# Reading a nanobody interface on a DUF6634 family protein

The starting design is a nanobody of 113 residues, set against a DUF6634 family protein from Rhodopseudomonas palustris.

Target sequence: MDLEARIIAASEECDLIRASGGPDDALLADAPTLDPYEFEQISAFRIFRGIVRGHPQLHDGDQISTTLVIAVDPHLRWARTLTGWYRLRHPK

Starting nanobody: QVQLQESGGGLVQPGGSLRLSCAASGTIFKYDIMGWYRQAPGKERELVASIIDDSFTNYAESVEGRFTISRDNVKNTLYLQMNSLKPEDTAMYYCRDFQRDSWGQGTQVTVSS

This is the structural model for those sequences.
């Protein structure tokens, strides 16, 4: 799947989930957390930066940047990136 | 953990060209943002170009049209083709893997007549 197709697919998934009231606890249960987190605009790219925990491929406590942000909870409890979900804890 | 090593810097005359390479050891995910930064003496490090996968690119205004970022996911290597070089492009150039916040040691580019 090329990058554009993956962006479109993630965006469509987010539209459906928002229409049903947002991701439920089961969807977010194993999502890694970012705590603290901050939003960053890098040219045309939107990302979050933060200290990660519970990511299947990253070490707990590492400072990381996400892949491209596709959608953000209006209440800042979660974000959907190109590759997965994050739970957002405290802003920096 | 990803380790990054830049190469290809050097001394070049104004109007010249250089191609920088950044070799990565370890796995870099194709959807990670990769980028080139530069830092001139006495200045802050600045983003020059960034790329997702091998296709979605962005450039600083000062280099647009002269520099081209590219990425070979098979060789696990990031490139910066620098054309029409100016003295203002003189800096230490660093590659970055955004997700792990990993940086290379840098390669010096010097543009002088």
């Amino acid at each position: 799947m090329d990058l554009e197709a993956r962006i479109i697919a993630a965006s469509e998934e987010c539209d459906l989930i928002r229409a049903s009231g947002g991701p439920d606890d089961a969807l977010l249960a194993d999502a890694p957390t970012l705590d603290p987190y901050e939003f960053e605009q890098i040219s045309a790219f939107r990302i979050f930066r933060g200290i990660v925990r519970g990511h299947p491929q990253l070490h707990d406590g590492d400072q990381i940047s996400t892949t491209l942000v596709i959608a953000v909870d209006p209440h800042l409890r979660w974000a959907r990136t190109l590759t997965g979900w994050y739970r957002l804890r405290h802003p920096k | 953990q990803v380790q990054l090593q830049e190469s290809g810097g050097g001394l070049v005359q104004p109007g010249g060209s250089l191609r920088l390479s950044c070799a990565a050891s370890g796995t870099i995910f194709k959807y990670d943002i990769m980028g080139w930064y530069r830092q001139a003496p006495g200045k802050e490090r600045e983003l020059v170009a960034s790329i997702i996968d091998d296709s979605f690119t962005n450039y600083a205004e000062s280099v647009e049209g002269r520099f081209t970022i590219s990425r070979d996911n098979v060789k696990n290597t990031l490139y910066l083709q620098m054309n029409s070089l100016k003295p203002e492009d003189t800096a230490m150039y660093y590659c970055r893997d955004f997700q792990r916040d990993s940086w290379g040691q840098g390669t010096q580019v010097t543009v002088s007549s």

Every structure and binding outcome here comes from a structure prediction model, and none is measured. Numbering runs sequentially along each chain, without an antibody scheme.

All three binding loops reach the target. In CDR1, Tyr31 lies against target Leu3, Arg6, Leu82 and Thr83. Ile33 and several CDR2 residues gather around target Phe45, while CDR3 hydrogen-bonds to target Ser65 and forms a salt bridge with target Arg49.

Each variant makes swaps in the nanobody and is compared with the template, the best design so far.

## Phe56→Ile and Asn58→Asp

Phe56 rests on target Leu3 and Phe45, and Asn58 on target Ser43 and Phe45. What do a smaller hydrophobe and an acid do here?

Prediction: The variant is about level with the template, which stays. Ile56 keeps both partners, while Asp58 leaves Phe45 and hydrogen-bonds to target Ser43 and the Ala44 backbone. Gains and losses may cancel.

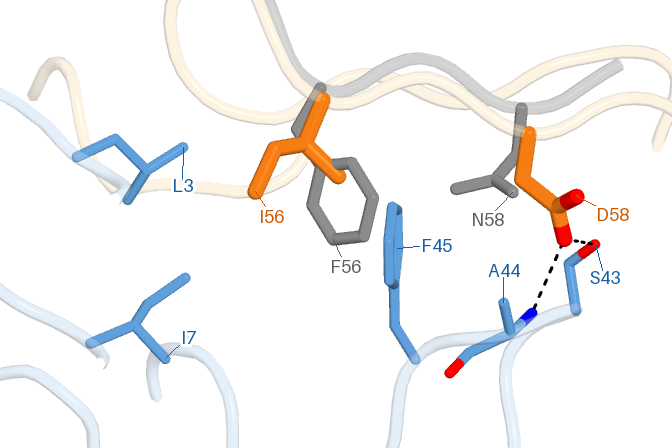
Asn58→Asp and Phe56→Ile, old side chains gray and new ones orange, with target Leu3, Ser43, Ala44 and Phe45 in blue. Only one of the repeated predictions is pictured each time, with dashes for its possible hydrogen bonds; a bond that most other predictions lack is treated as absent in the text.

## Lys30→Phe, Ile33→Trp, Asn58→Val and Asp101→Ser

Lys30 grazes target Met1, Ile33 and Asn58 contact target Phe45, and Asp101 pairs with target Arg49. How does trading charge for bulk fare?

Prediction: The trade is computed to be strongly unfavorable, with no reliable pose. Tryptophan may crowd Phe45 and serine cannot form a salt bridge, but neither effect is isolated.

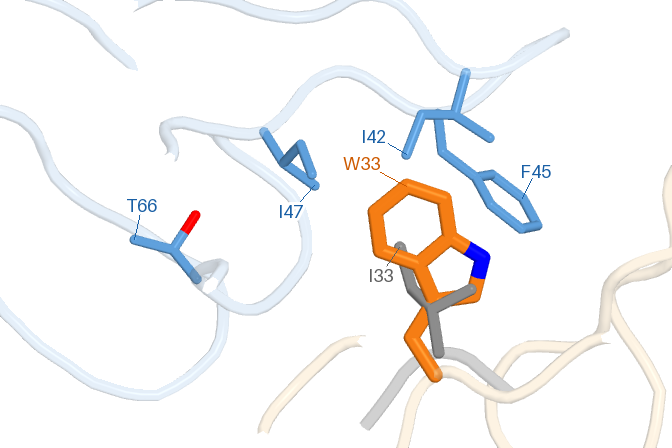
Ile33→Trp, overlaid on the template's pose, with target Ile42, Phe45 and Ile47.

## Phe29→Met, Ser55→Phe, Phe98→Tyr and Gln99→Asn

Phe29 meets target Thr83, and Ser55 brushes target Leu3. Phe98 and Gln99 lie on target Ile42 and Leu58 respectively, both bonding to Ser65 through their backbones. What follows when all four change?

Prediction: This variant is far inferior by the score and cannot be placed confidently. An added hydroxyl at 98 or a shorter side chain at 99 might suit those hydrophobic neighbors poorly.

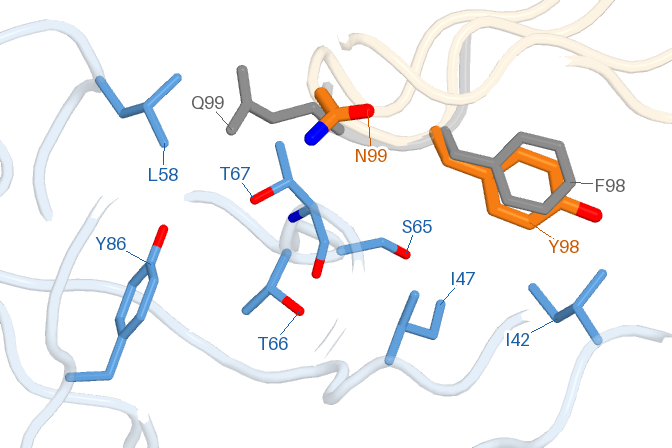
Gln99→Asn and Phe98→Tyr, overlaid on the template's pose, with target Ile42, Leu58 and Ser65.

## Asp53→Trp and Gln99→Ser

Asp53 hardly reaches target Leu3, whereas Gln99 leans on target Leu58. What if the first grows and the second shrinks?

Prediction: The result is computed to be very unfavorable, and the pose is uncertain. Serine may be too short to cover Leu58, though the bulky tryptophan could equally be responsible.

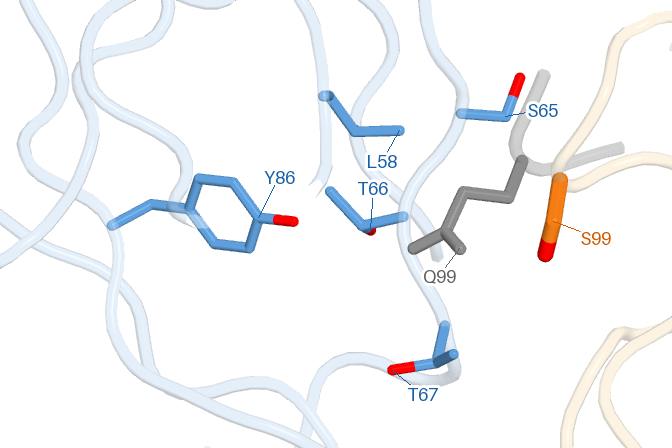
Gln99→Ser with target Leu58, Ser65 and Thr67.

## Ser50→Ala and Asp101→Glu

Ser50 sits against target Phe45, and Asp101 bridges to target Arg49. Does removing a hydroxyl and lengthening the acid matter?

Prediction: The pair is computed to be favorable and becomes the template. Ala50 stays on Phe45. Glu101 keeps the salt bridge, adds a hydrogen bond to target Ser65 and contacts target Gln63 and Ile64. Elsewhere, nanobody Arg96 pairs with target Glu40. Glutamate's reach and alanine's nonpolar surface could both contribute.

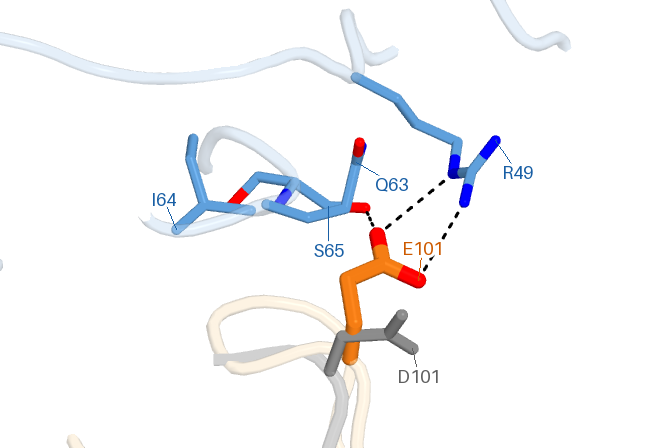
Asp101→Glu with target Arg49, Gln63, Ile64 and Ser65.

## Phe56→Ile and Gln99→Met

Phe56 now touches target Leu3 and Ile7. Gln99 contacts target Leu58 and shares a backbone hydrogen bond with Ser65. How do two aliphatic replacements compare?

Prediction: They are much inferior by the score. Ile56 lies on Leu3 and Phe45, and Met99 keeps Leu58 but loses the backbone bond. Nanobody Phe29 and Arg96 also lose contacts, suggesting a wider shift in the fit.

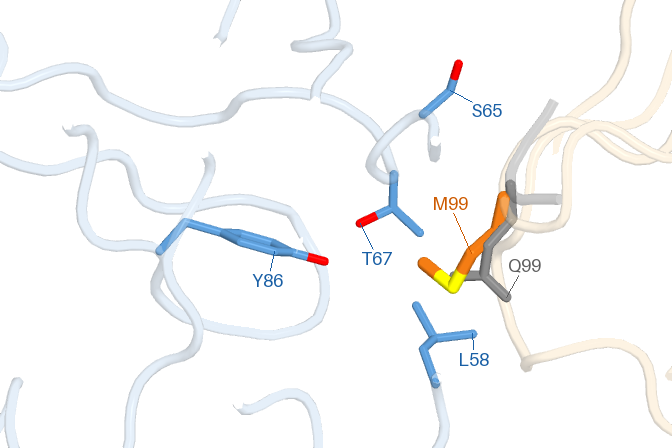
Gln99→Met with target Leu58, Ser65 and Thr67.

## Tyr31→Phe and Phe98→Leu

Tyr31 hydrogen-bonds to the target's Met1 backbone, and Phe98 contacts target Ile42, Ile47 and Ser65. What happens when both are trimmed?

Prediction: The trimming is computed to be highly unfavorable. Phe31 keeps the ring's packing but loses the hydrogen bond, and Leu98 holds Ile42 but not Ile47. Either loss could matter, as could contacts lost by nanobody Phe29 and Arg96.

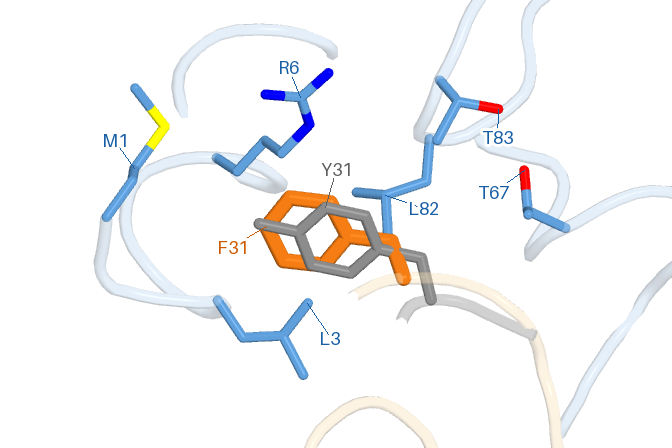
Tyr31→Phe with target Met1, Leu3, Arg6, Leu82 and Thr83.

## Phe29→Tyr, Ile33→Leu, Ile52→Ala and Thr57→Asp

Phe29 touches target Thr67 and Thr83. Ile33 and Ile52 press on target Phe45, which Thr57 skims, and Ile52 also reaches target Leu3 and Leu68. How does this patch respond to reshaping?

Prediction: By the score it is far inferior, with no dependable pose. Alanine may leave a gap among three hydrophobic target residues, although the other swaps cloud that reading.

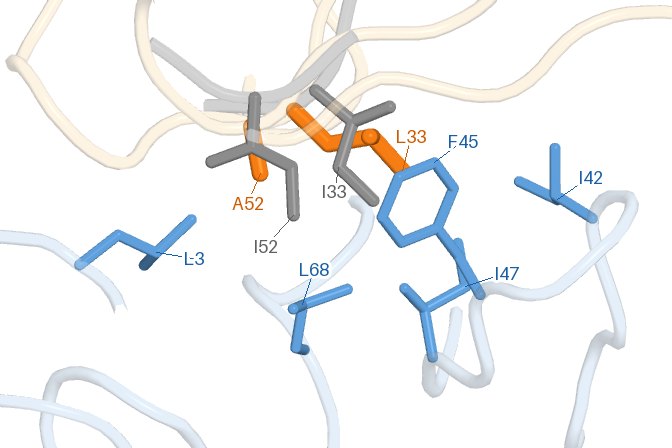
Ile52→Ala and Ile33→Leu with target Leu3, Phe45 and Leu68.

## Phe29→Ser, Tyr59→Leu, Arg100→Lys and Glu101→Leu

Phe29 rests on the same two threonines, Tyr59 grazes target Ser43, and Arg100 skirts target Gln57, Leu58 and Gln63. Glu101 pairs with target Arg49. What do these four swaps bring?

Prediction: Together they are computed to be unfavorable. Ser29, Leu59 and Lys100 make no lasting contact, and Leu101 only brushes Arg49 and Ser65. Losing the salt bridge is a plausible cost.

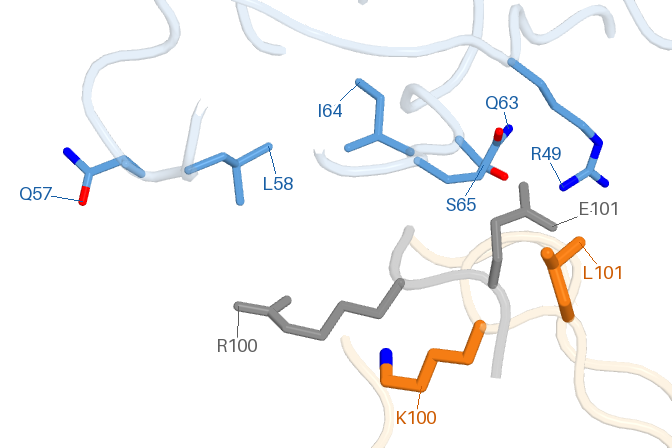
Glu101→Leu and Arg100→Lys with target Arg49, Leu58, Gln63 and Ser65.

## Ile52→Val and Glu101→Ile

Ile52 spans target Leu3, Phe45 and Leu68, while Glu101 bonds to target Arg49 and Ser65. How do branched hydrophobes serve at both sites?

Prediction: The variant is greatly inferior by the score. Val52 loses Leu68, and Ile101 has no stable partner. A nonpolar side chain probably cannot replace the acid's polar interactions.

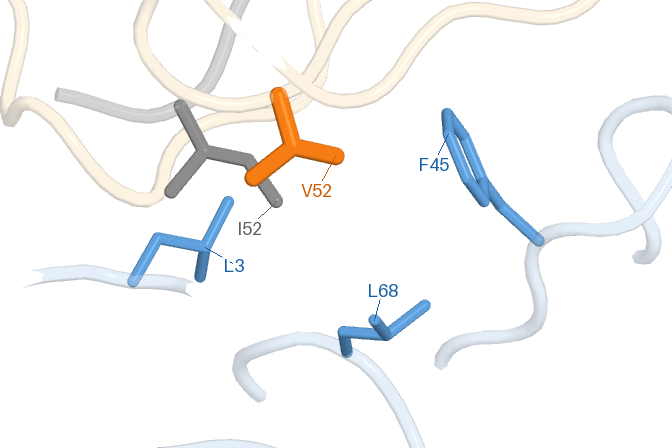
Ile52→Val with target Leu3, Phe45 and Leu68.

## Phe29→Ser, Asp32→Glu, Asn58→Asp and Gln99→Met

Phe29 contacts target Thr67, which Asp32 barely reaches, and Thr83. Asn58 lies along target Ser43, Ala44 and Phe45, and Gln99 against target Leu58. What does this combination do?

Prediction: It is superior by the score, and all four swaps enter the template. Ser29 loses contact and Glu32 stays marginal. Asp58 hydrogen-bonds to Ser43 and the Ala44 backbone, while Met99 covers Leu58 and this time keeps the backbone bond to Ser65. These features may outweigh the lost contacts, but three of the swaps also appear in variants that bring no gain, so context seems important.

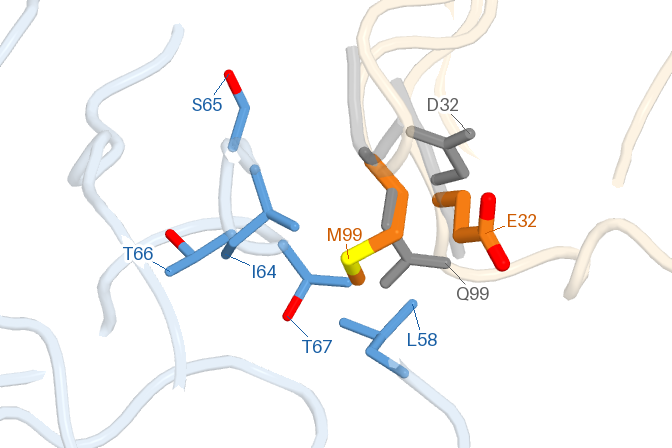
Gln99→Met and Asp32→Glu with target Leu58, Ser65 and Thr67.

## Tyr59→Phe and Met99→His

Tyr59 is at the edge of target Ser43, and Met99 lies on target Leu58 with its backbone paired to Ser65. How do these two rings fit?

Prediction: The swaps are computed to be unfavorable. Phe59 remains peripheral. His99 keeps Leu58 and bonds to the Ser65 backbone, but the backbone-to-backbone pairing disappears, which may explain the decline.

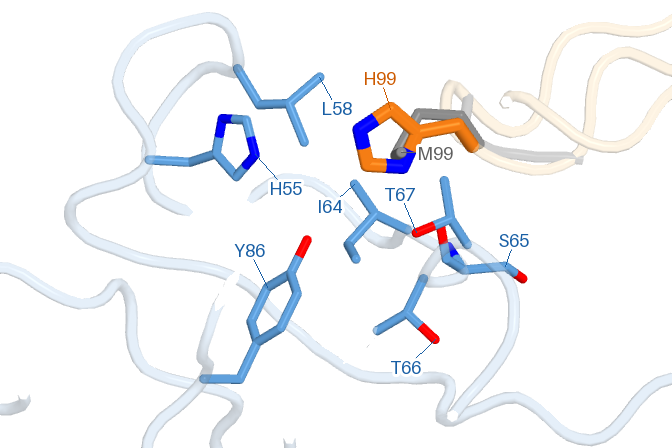
Met99→His with target Leu58, Ile64 and Ser65.

## Ile52→Phe, Asp58→Gly, Tyr59→Ser and Arg100→Leu

Ile52 sits among target Leu3, Phe45 and Leu68, and Asp58 bonds to target Ser43 and Ala44. Tyr59 and Arg100 graze target Ser43 and Gln63 respectively. Where does this set land?

Prediction: It is far inferior by the score, without a trustworthy pose. Phenylalanine may overfill its site, and glycine has no side chain to supply Asp58's hydrogen bonds.

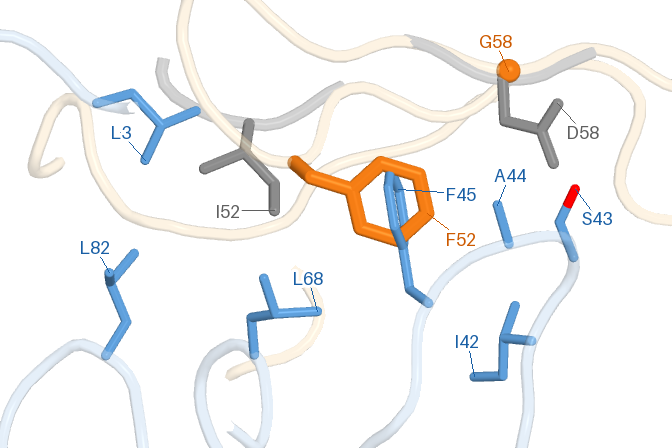
Ile52→Phe and Asp58→Gly, overlaid on the template's pose, with target Leu3, Ser43, Ala44 and Phe45.

## Tyr31→Ile and Met99→Leu

Tyr31 joins target Met1, Leu3, Arg6, Leu82 and Thr83, and Met99 meets target Leu58. What does branching at both positions do?

Prediction: The change is computed to be sharply unfavorable, and no convincing pose emerges. Isoleucine lacks tyrosine's broad ring and hydroxyl, though leucine's shape may contribute too.

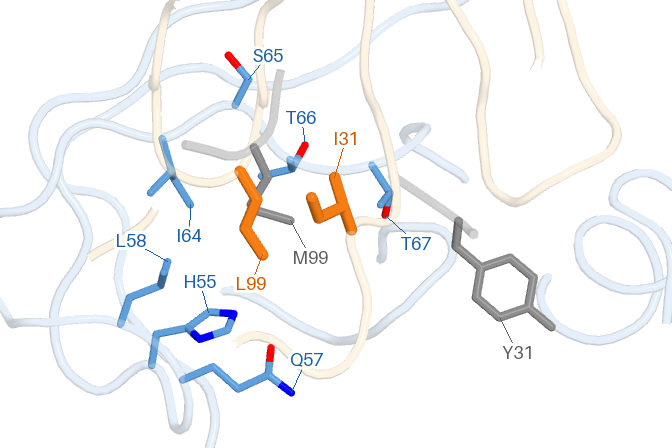
Met99→Leu and Tyr31→Ile with target Leu58, Ser65 and Thr67.

## Tyr31→Phe, Ile51→Asn, Ile52→Pro and Phe56→Thr

Tyr31, Ile52 and Phe56 all touch target Leu3. The latter two also contact target Phe45, which Ile51 brushes. How does the nanobody sit after these swaps?

Prediction: It takes a different pose, far inferior by the score. Phe31 and Pro52 lose steady contact, Asn51 grazes target Ser43, and Thr56 bonds to Ser43 through its backbone. Dismantling the hydrophobic cluster probably lets the nanobody shift.

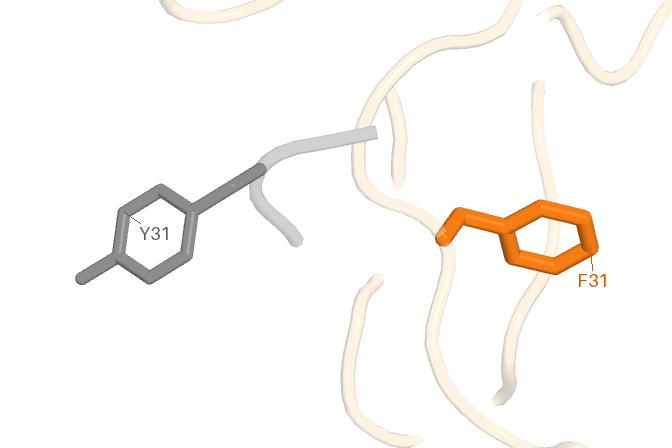
Tyr31→Phe, with the template laid onto the new pose and no target residue near enough to draw.

## Ile52→Val and Tyr59→Met

Ile52 contacts target Leu3, Phe45 and Leu68, while Tyr59 scarcely touches target Ser43. What do a shorter branch and a flexible chain change?

Prediction: The score is essentially unchanged, so the template stays. Val52 keeps all three partners, nanobody Ile33 and Phe56 now reach Leu68, and Met59 makes no steady contact. Valine's acceptance here suggests that Glu101→Ile drives the earlier decline, although that template differs.

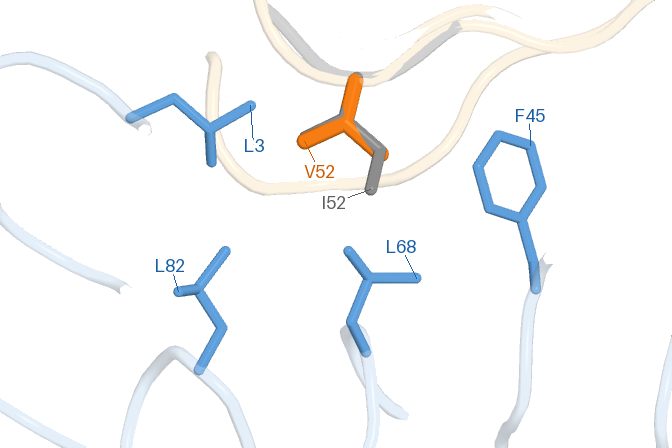
Ile52→Val with target Leu3, Phe45, Leu68 and Leu82.

## Ala50→Gly, Asp53→Ser, Tyr59→Arg and Arg96→Tyr

Ala50 touches target Phe45, while Asp53 and Tyr59 skim target Leu3 and Ser43 respectively. Arg96 sits near the like-charged target Arg49. What comes of removing that charge alongside the other swaps?

Prediction: The variant is computed to be strongly unfavorable, with no reliable pose. The contacts do not reveal which swap is responsible.

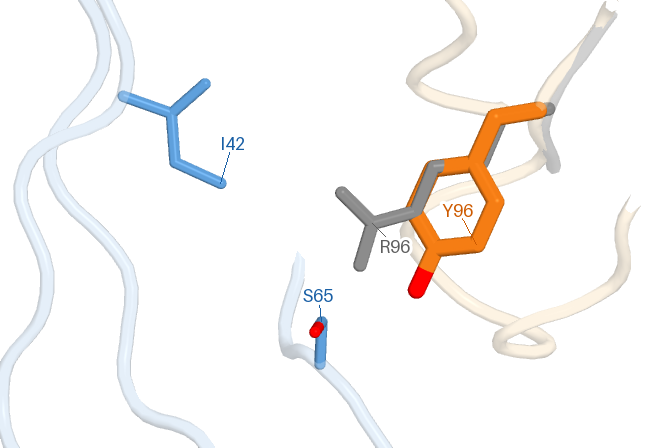
Arg96→Tyr, overlaid on the template's pose, with target Ile42 and Ser65.

## What the target asks of a binder

The best design carries Phe29→Ser, Asp32→Glu, Ser50→Ala, Asn58→Asp, Gln99→Met and Asp101→Glu. It is far superior to the start by the score, and its predicted interface is moderately confident.

Final nanobody: QVQLQESGGGLVQPGGSLRLSCAASGTISKYEIMGWYRQAPGKERELVAAIIDDSFTDYAESVEGRFTISRDNVKNTLYLQMNSLKPEDTAMYYCRDFMRESWGQGTQVTVSS

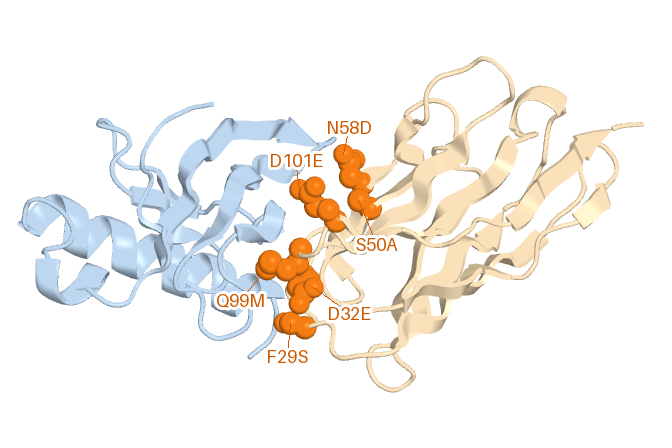
The final complex, with the target pale blue, the nanobody pale orange and side chains that differ from the start as orange spheres.

The predictions favor a close hydrophobic fit around target Leu3, Phe45 and Leu68, supplied by nanobody Ile33, Ala50, Phe56 and isoleucine or valine at 52. They favor Tyr31, whose ring packs broadly while it hydrogen-bonds to the target's Met1 backbone, and accommodate Asp58 beside target Ser43 and Ala44.

In CDR3, they favor Phe98 on target Ile42, a long, unbranched residue at 99 that covers target Leu58 while keeping the backbone bond to Ser65, and Glu101 facing target Arg49. Position 29 appears not to need its ring.

Most swaps come in groups, so the cautions are inferences. The predictions argue against replacing Tyr31, changing size drastically at 33 or 52, disturbing the backbone pairing at 99, and removing the acid at 101.